# Fitting a minibinder to an Asp23 family protein

A phenylalanine sits beside an arginine in a loop of this target, an Asp23 family protein from Nocardiopsaceae with a cell envelope-related function. The site continues across strands to another loop and a helix.

Target sequence: MTGAGTDSVEDVTRRIADRLRGLPDVAALSAGRFGTVTTPVVGGRIEGVALRPDSVEVGVVVRYGRPLPQLAADLRAEIAPLARGRRIDVSIEDVVPPPEGART

Starting minibinder, 86 residues: GWTVEIEPLPDRPGWYRLIFRRPGMKEPIIVELSREEVEDFVEHETRLAEKIEEDARENPENAEEYLRLMDEQFGTMLPKLKRALQ

A model of the two together, with the target as the first chain:
């Protein structure tokens, strides 16, 4: 059974969140500067993904490494199949520096 | 992208009301912050914007995504907040 006939808001949101967490450049999901990048679910909320009818916003904390615009484009491409035609808004909420001693 | 209105609270010296808006948002986000909190927000956001700009400058093929990030994530709010803190 593919499950293709039923996608709840919670299911779609969790898949997007899990896909983002699995990317090596993503250190964490972030609810954003105002705590608004969230999706309400039964019993709580999923932070870092705001799923709307026409769009999805994702908030991430990323590690230094690849150019940030390239990383944002890759994030959009990674979650596009899960977004089901929604516009994808990516917010880079923080950048984690390299480990101590590697910077200088 | 994001816009902001910022005004001092008349009855709370050193505190501000910030009203954030962006296209497609039905209701603005209204927060009340101390000067120190506004300064911390501006410093953090400026550091992010500068890193994105630096990365884009070093990688011209990313120009379209740079413009998208700057508009979507920052809009016009940082210069306005910086002016209000001067």
């Amino acid at each position: 059974m593919t499950g293709a006939g039923t996608d709840s808001v919670e299911d779609v949101t969790r898949r997007i969140a899990d896909r983002l967490r699995g990317l090596p450049d993503v250190a964490a999901l972030s609810a954003g500067r105002f705590g608004t990048v969230t999706t309400p679910v039964v019993g709580g909320r999923i932070e870092g993904v705001a799923l709307r009818p026409d769009s999805v916003e994702v908030g991430v904390v990323v590690r230094y490494g690849r150019p940030l615009p390239q990383l944002a484009a890759d994030l959009r491409a990674e979650i596009a199949p899960l977004a089901r035609g929604r516009r994808i808004d990516v917010s880079i909420e923080d950048v984690v520096p390299p480990p101590e001693g590697a910077r200088t | 992208g994001w816009t902001v209105e910022i005004e001092p609270l008349p009855d709370r010296p050193g505190w501000y009301r910030l009203i954030f808006r962006r296209p497609g948002m039905k209701e603005p986000i209204i927060v009340e912050l101390s000067r120190e909190e506004v300064e911390d927000f501006v410093e953090h956001e400026t550091r992010l914007a500068e890193k994105i700009e630096e990365d884009a400058r070093e990688n011209p093929e990313n120009a379209e995504e740079y413009l998208r990030l700057m508009d979507e994530q920052f809009g016009t709010m940082l210069p306005k907040l910086k002016r209000a803190l001067q």

All structures and binding effects here were computed, not measured. Each trial mutated the binder and was compared with the best design so far.

## The helical face

Trial 1 changed methionine 77 to tryptophan, for a large predicted loss. The methionine, in the binder's third helix, had only grazed target Arg33, and the variant had no reliable placement. That slight contact explains little, though the bulky ring may have disturbed local packing.

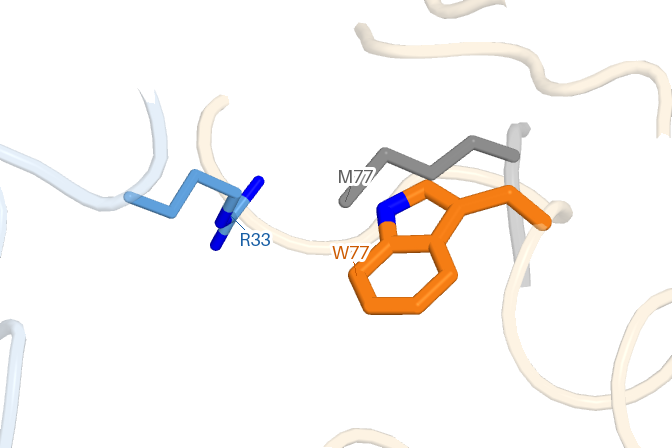
Methionine 77 to tryptophan near target Arg33, with the old side chain gray, the new one orange and the target blue. These views use one predicted model apiece and draw its polar contacts as dashes; the discussion ignores those that don't recur across predictions.

In trial 2, glutamate 72 to aspartate left predicted binding about the same. Either acid on the second helix formed a salt bridge with target Arg76 and lay near the like-charged target Asp89. The shorter one apparently reached well enough, but glutamate stayed.

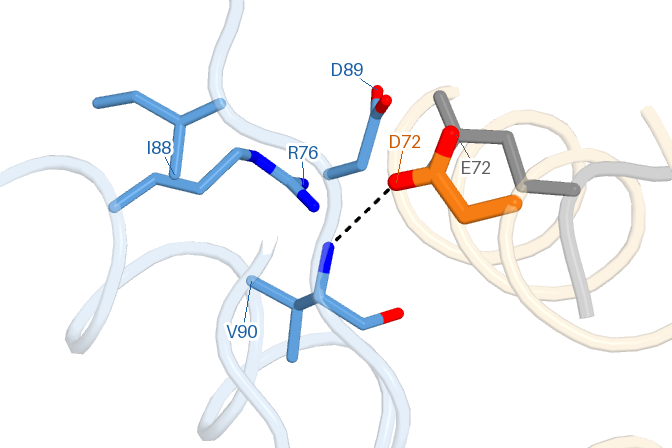
Glutamate 72 to aspartate, with target Arg76 and Asp89.

Trial 3, lysine 51 to tryptophan, brought a large predicted loss. From the first helix, the lysine had rested against target Tyr64, Leu68 and Val95. No dependable binding arrangement remained, perhaps because a rigid ring could not follow the flexible lysine's path.

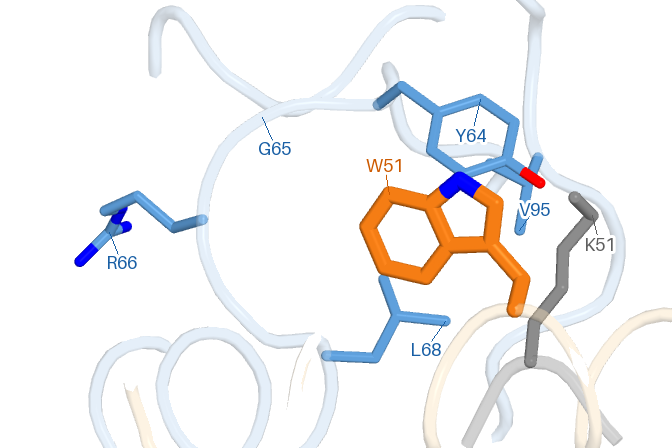
Lysine 51 to tryptophan, overlaid on the earlier pose, with target Tyr64, Leu68 and Val95.

Changing glutamine 73 to phenylalanine in trial 4 caused a steep predicted loss. This second-helix glutamine had touched target Ser91 and Ile92 and hydrogen-bonded to the latter's backbone. A phenyl ring cannot make that bond, which may be why the binder's position became uncertain.

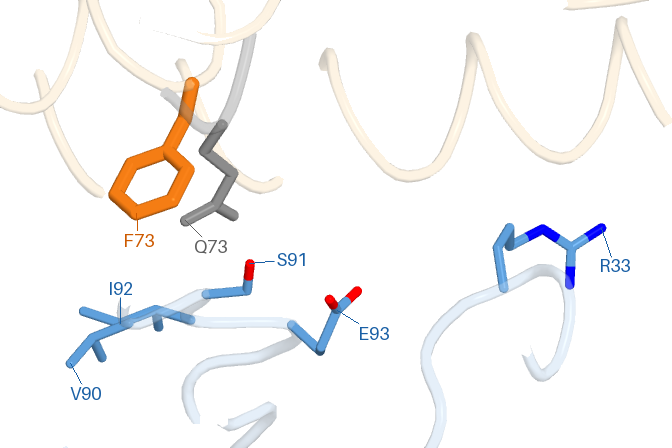
Glutamine 73 to phenylalanine, with target Arg33, Ser91 and Ile92.

Trial 5 paired histidine 44 to valine with glutamate 45 to tryptophan, and the predicted loss was large. On the first helix, the histidine had hydrogen-bonded to the backbone of target Glu93, while the glutamate formed a salt bridge with target Arg33. Either replacement could account for the poorly defined complex.

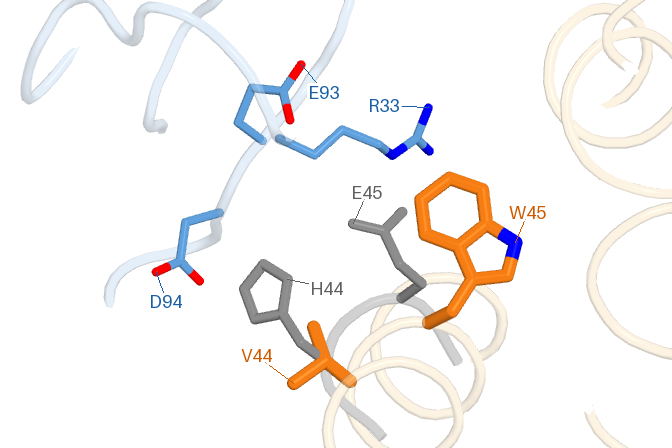
Histidine 44 to valine and glutamate 45 to tryptophan, overlaid on the earlier pose, with target Arg33, Glu93 and Asp94.

Leucine 69 to aspartate, in trial 6, produced a large predicted loss. The second-helix leucine had nestled against Pro69 and Ala72 of the target's helix. Burying a charge on that nonpolar surface was probably costly, and no convincing fit emerged.

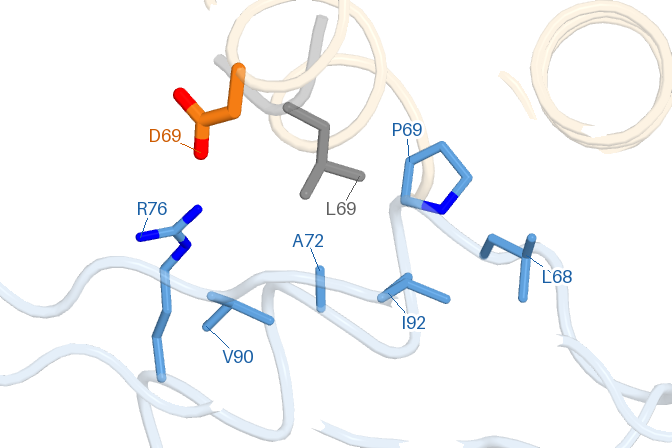
Leucine 69 to aspartate, overlaid on the earlier pose, with target Leu68, Pro69 and Ala72.

Trial 7 combined leucine 48 to serine with glutamate 72 to tyrosine, for a heavy predicted loss. The first-helix leucine had leaned on target Glu93, and the glutamate had paired with target Arg76. Reduced packing, the missing charge or both may have left the binder without a clear placement.

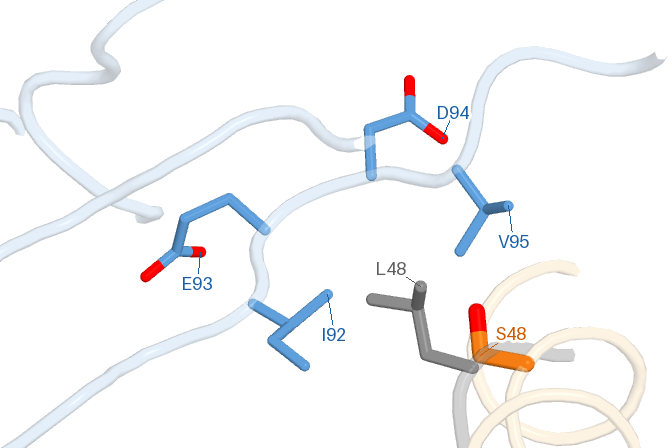
Leucine 48 to serine, overlaid on the earlier pose, with target Ile92, Glu93 and Asp94.

## The target's tyrosine and arginine loops

In trial 8, aspartate 55 to asparagine gave a predicted gain. The first-helix aspartate had touched target Pro67 and hydrogen-bonded to the backbone of target Leu68. Asparagine kept that bond, added backbone hydrogen bonds involving target Tyr64 and Arg66, and lay against target Tyr64 and Leu68. A neutral amide plausibly suited the loop's backbone carbonyls better than a negative charge. The mutation was carried forward.

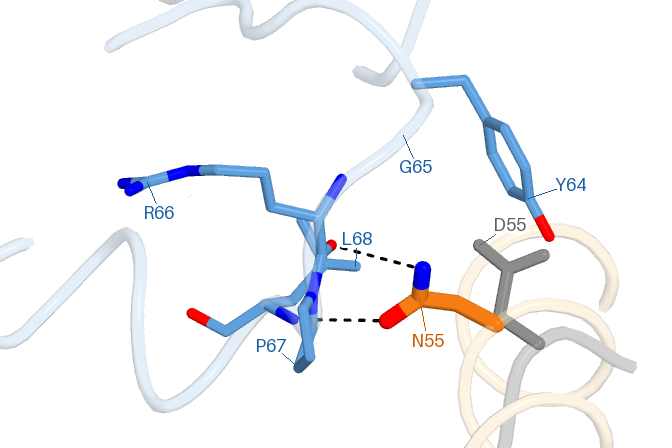
Aspartate 55 to asparagine, with the old binder overlaid on the new pose, beside target Tyr64 through Leu68.

Trial 9 made phenylalanine 41 to isoleucine and leucine 69 to tyrosine together, with a large predicted loss. The first-helix phenylalanine had lain against target Arg33, and the leucine against target Pro69. The complex became unreliable, possibly from losing a flat partner for the arginine or from crowding the proline.

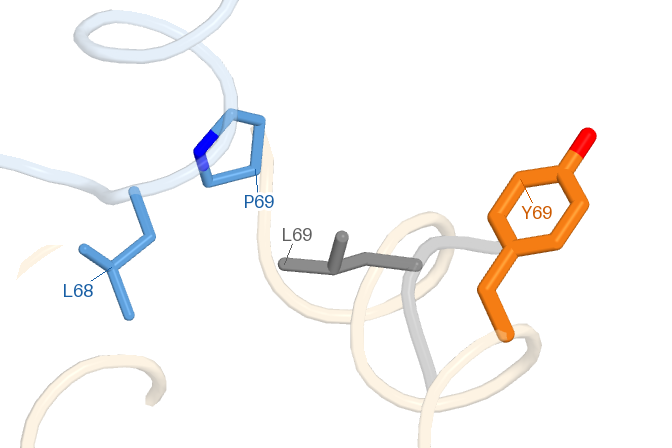
Leucine 69 to tyrosine, overlaid on the earlier pose, with target Leu68 and Pro69.

With glutamate 58 to phenylalanine, trial 10 showed a large predicted loss. The glutamate, at the end of the first helix, had touched and hydrogen-bonded to target Tyr64. The variant could not be placed reliably, perhaps because a bulky nonpolar ring fitted this spot poorly.

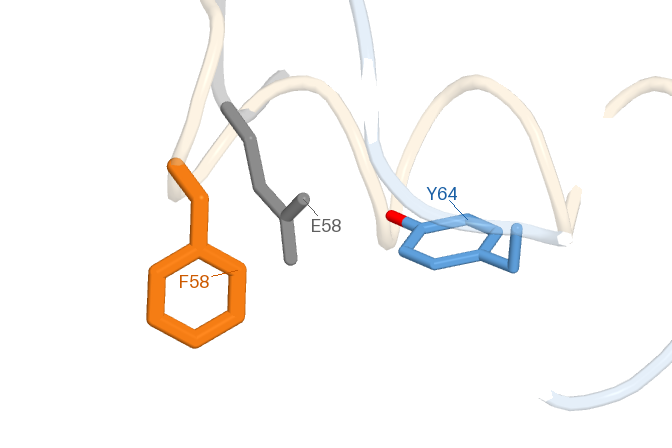
Glutamate 58 to phenylalanine, overlaid on the earlier pose, with target Tyr64.

Trial 11, phenylalanine 74 to tyrosine, led to a sharp predicted loss. This second-helix ring had merely brushed target Arg33, so the contacts do not explain why the fit became uncertain. The added hydroxyl may have upset the binder's own core.

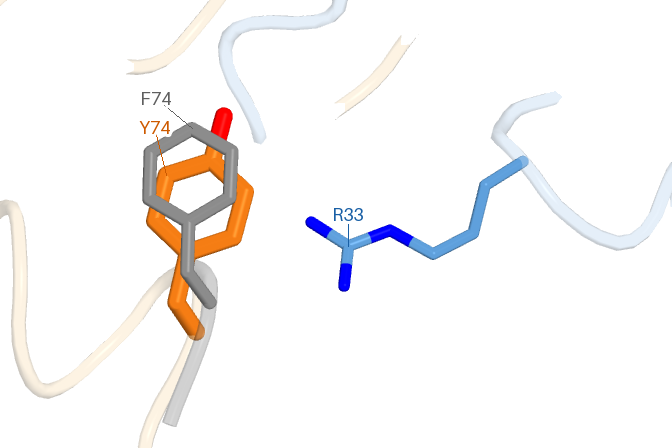
Phenylalanine 74 to tyrosine, with target Arg33.

In trial 12, glutamate 45 to tyrosine meant a large predicted loss. The glutamate's salt bridge to target Arg33 was gone, and no trustworthy arrangement remained. A large neutral ring may be a poor match for the charged patch around target Arg33 and Glu93.

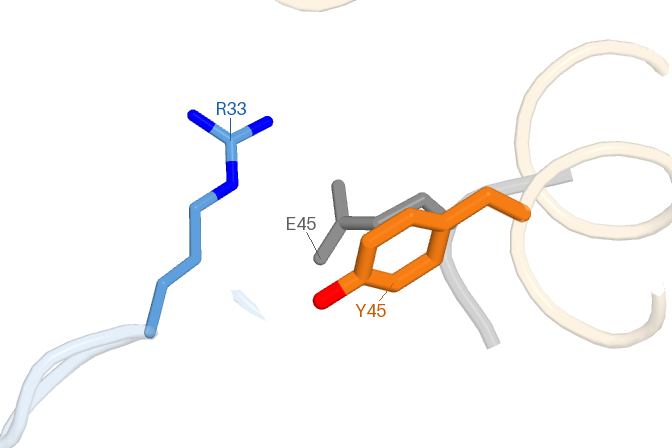
Glutamate 45 to tyrosine, overlaid on the earlier pose, with target Arg33.

Trial 13 changed asparagine 55 to isoleucine, and predicted binding held steady. Isoleucine gave up the loop hydrogen bonds but fitted against target Tyr64, Leu68 and Val95. Nonpolar packing apparently compensated, suggesting that shedding aspartate's charge had mattered more than any particular bond. Asparagine was retained.

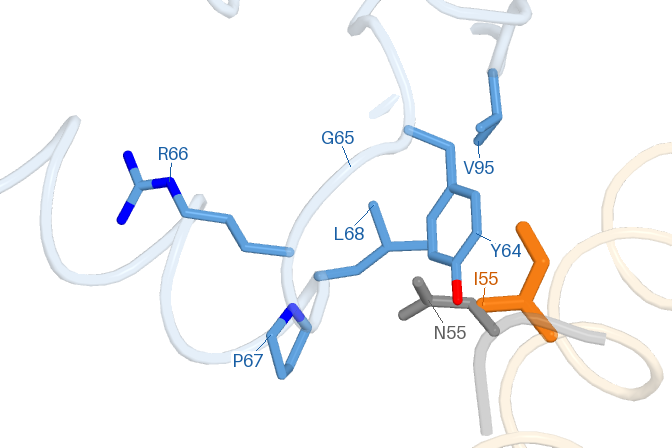
Asparagine 55 to isoleucine, with target Tyr64, Leu68 and Val95.

## In and around the binder's second helix

Leucine 67 to glutamate, in trial 14, yielded a predicted gain. Neither side chain made lasting contact with the target, so the interface offers no direct explanation. Glutamate may simply have suited this part of the second helix better. It joined Asn55 in the best design so far.

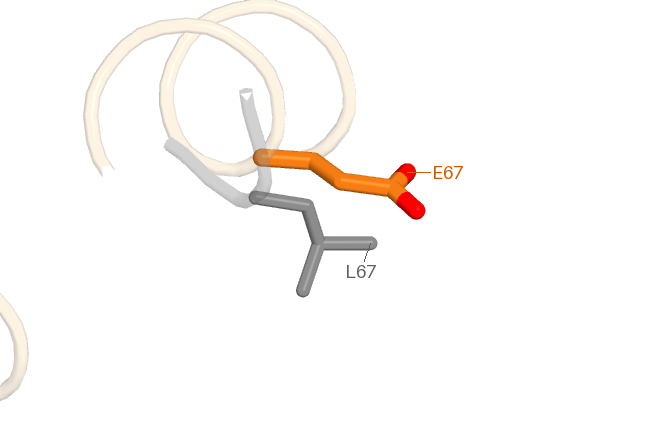
Leucine 67 to glutamate, with no target residue close enough to draw.

Trial 15 coupled glutamate 58 to proline with glutamate 72 to phenylalanine, for a large predicted loss. The glutamates had engaged target Tyr64 and Arg76, respectively. The binder now sat differently, with neither replacement steadily touching the target. Proline can distort a helix and phenylalanine cannot form a salt bridge, so either could have been responsible.

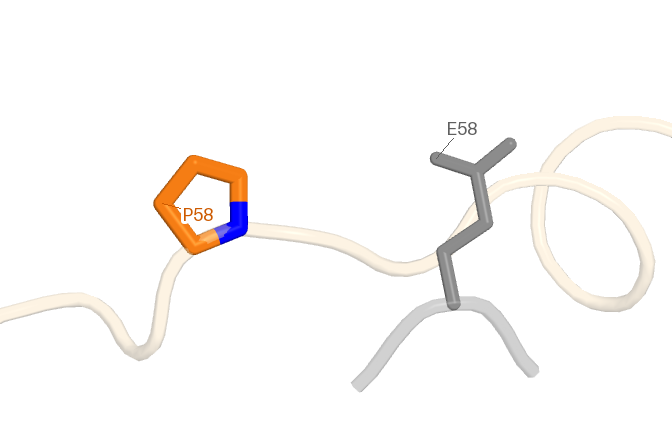
Glutamate 58 to proline, with the old binder overlaid on the new pose and no target residue near enough to draw.

## The binder's sheet and first helix

Trial 16 introduced leucine 33 to alanine and glutamate 45 to lysine, and the result was a predicted gain. On the third strand, leucine had made no steady target contact, whereas alanine met target Phe34. That ring also gained binder Leu18 as a neighbor and left binder Trp2 and Ile29, as though the smaller side chain had made room for it.

Lysine, meanwhile, formed a salt bridge with target Glu93 in place of the glutamate's bridge to target Arg33. The patch evidently offered a partner for either charge. Both mutations were carried forward, and neither can be credited alone.

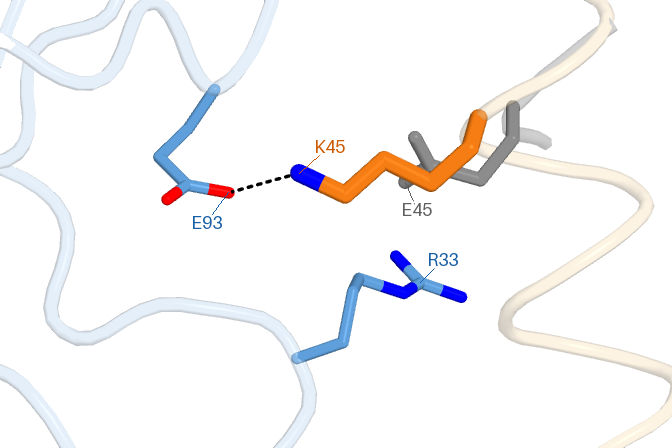
Glutamate 45 to lysine, with target Arg33 and Glu93.

In trial 17, leucine 48 to valine and asparagine 55 to valine made little predicted difference. The leucine had spanned target Ile92, Glu93 and Asp94, while its replacement reached only Asp94. Binder Val55 still touched target Tyr64 and Leu68, without asparagine's hydrogen bonds. New contacts, including binder Tyr66 against target Leu68, may have compensated. Binder Glu58 also lost its hold on target Tyr64, so that contact alone probably does not explain trial 10. Neither mutation was kept.

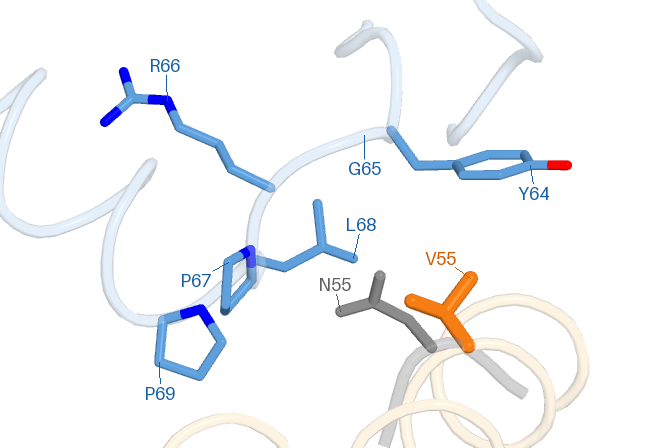
Asparagine 55 to valine, with target Tyr64 through Pro69.

## The whole interface

The best design overall came from trial 16, with a large predicted gain over the start and a confidently modelled interface. It carried leucine 33 to alanine, glutamate 45 to lysine, aspartate 55 to asparagine and leucine 67 to glutamate.

Final sequence: GWTVEIEPLPDRPGWYRLIFRRPGMKEPIIVEASREEVEDFVEHKTRLAEKIEENARENPENAEEYERLMDEQFGTMLPKLKRALQ

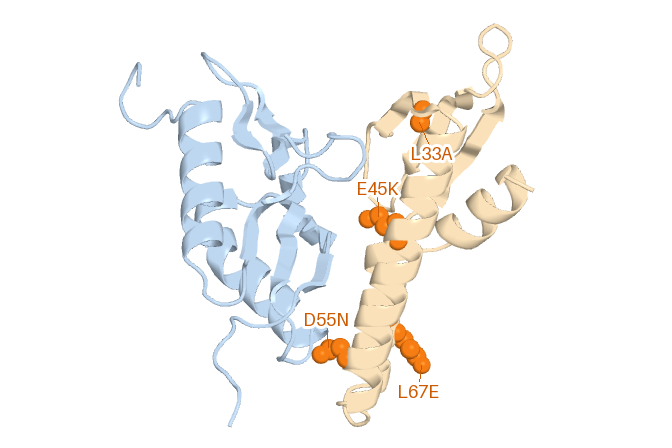
The final complex, with the target pale blue, the binder pale orange and side chains that differ from the start as orange spheres.

At the target's Tyr64 loop, the predictions favored an uncharged residue at binder position 55, either hydrogen-bonding asparagine or nonpolar isoleucine. They favored binder Leu69 against the hydrophobic target Leu68, Pro69 and Ile92, and an acid at binder position 72 facing target Arg76. Along the target's strand, binder Gln73, His44 and Lys51 supplied hydrogen bonds to the backbone, with binder Leu48 adding packing.

Target Phe34 was best accommodated by a nonpolar surface of binder Leu18, Phe20, Val31, Ala33 and Phe41. The small Ala33 was favored together with binder Lys45 opposite target Glu93. Away from the contacts, glutamate was preferred to leucine at binder position 67.

The predictions argued against aspartate at binder positions 55 and 69, and against new or enlarged aromatic side chains at binder positions 45, 51, 58, 73, 74 and 77. Overall, they favored matched charges, backbone hydrogen bonds and compact packing over added bulk.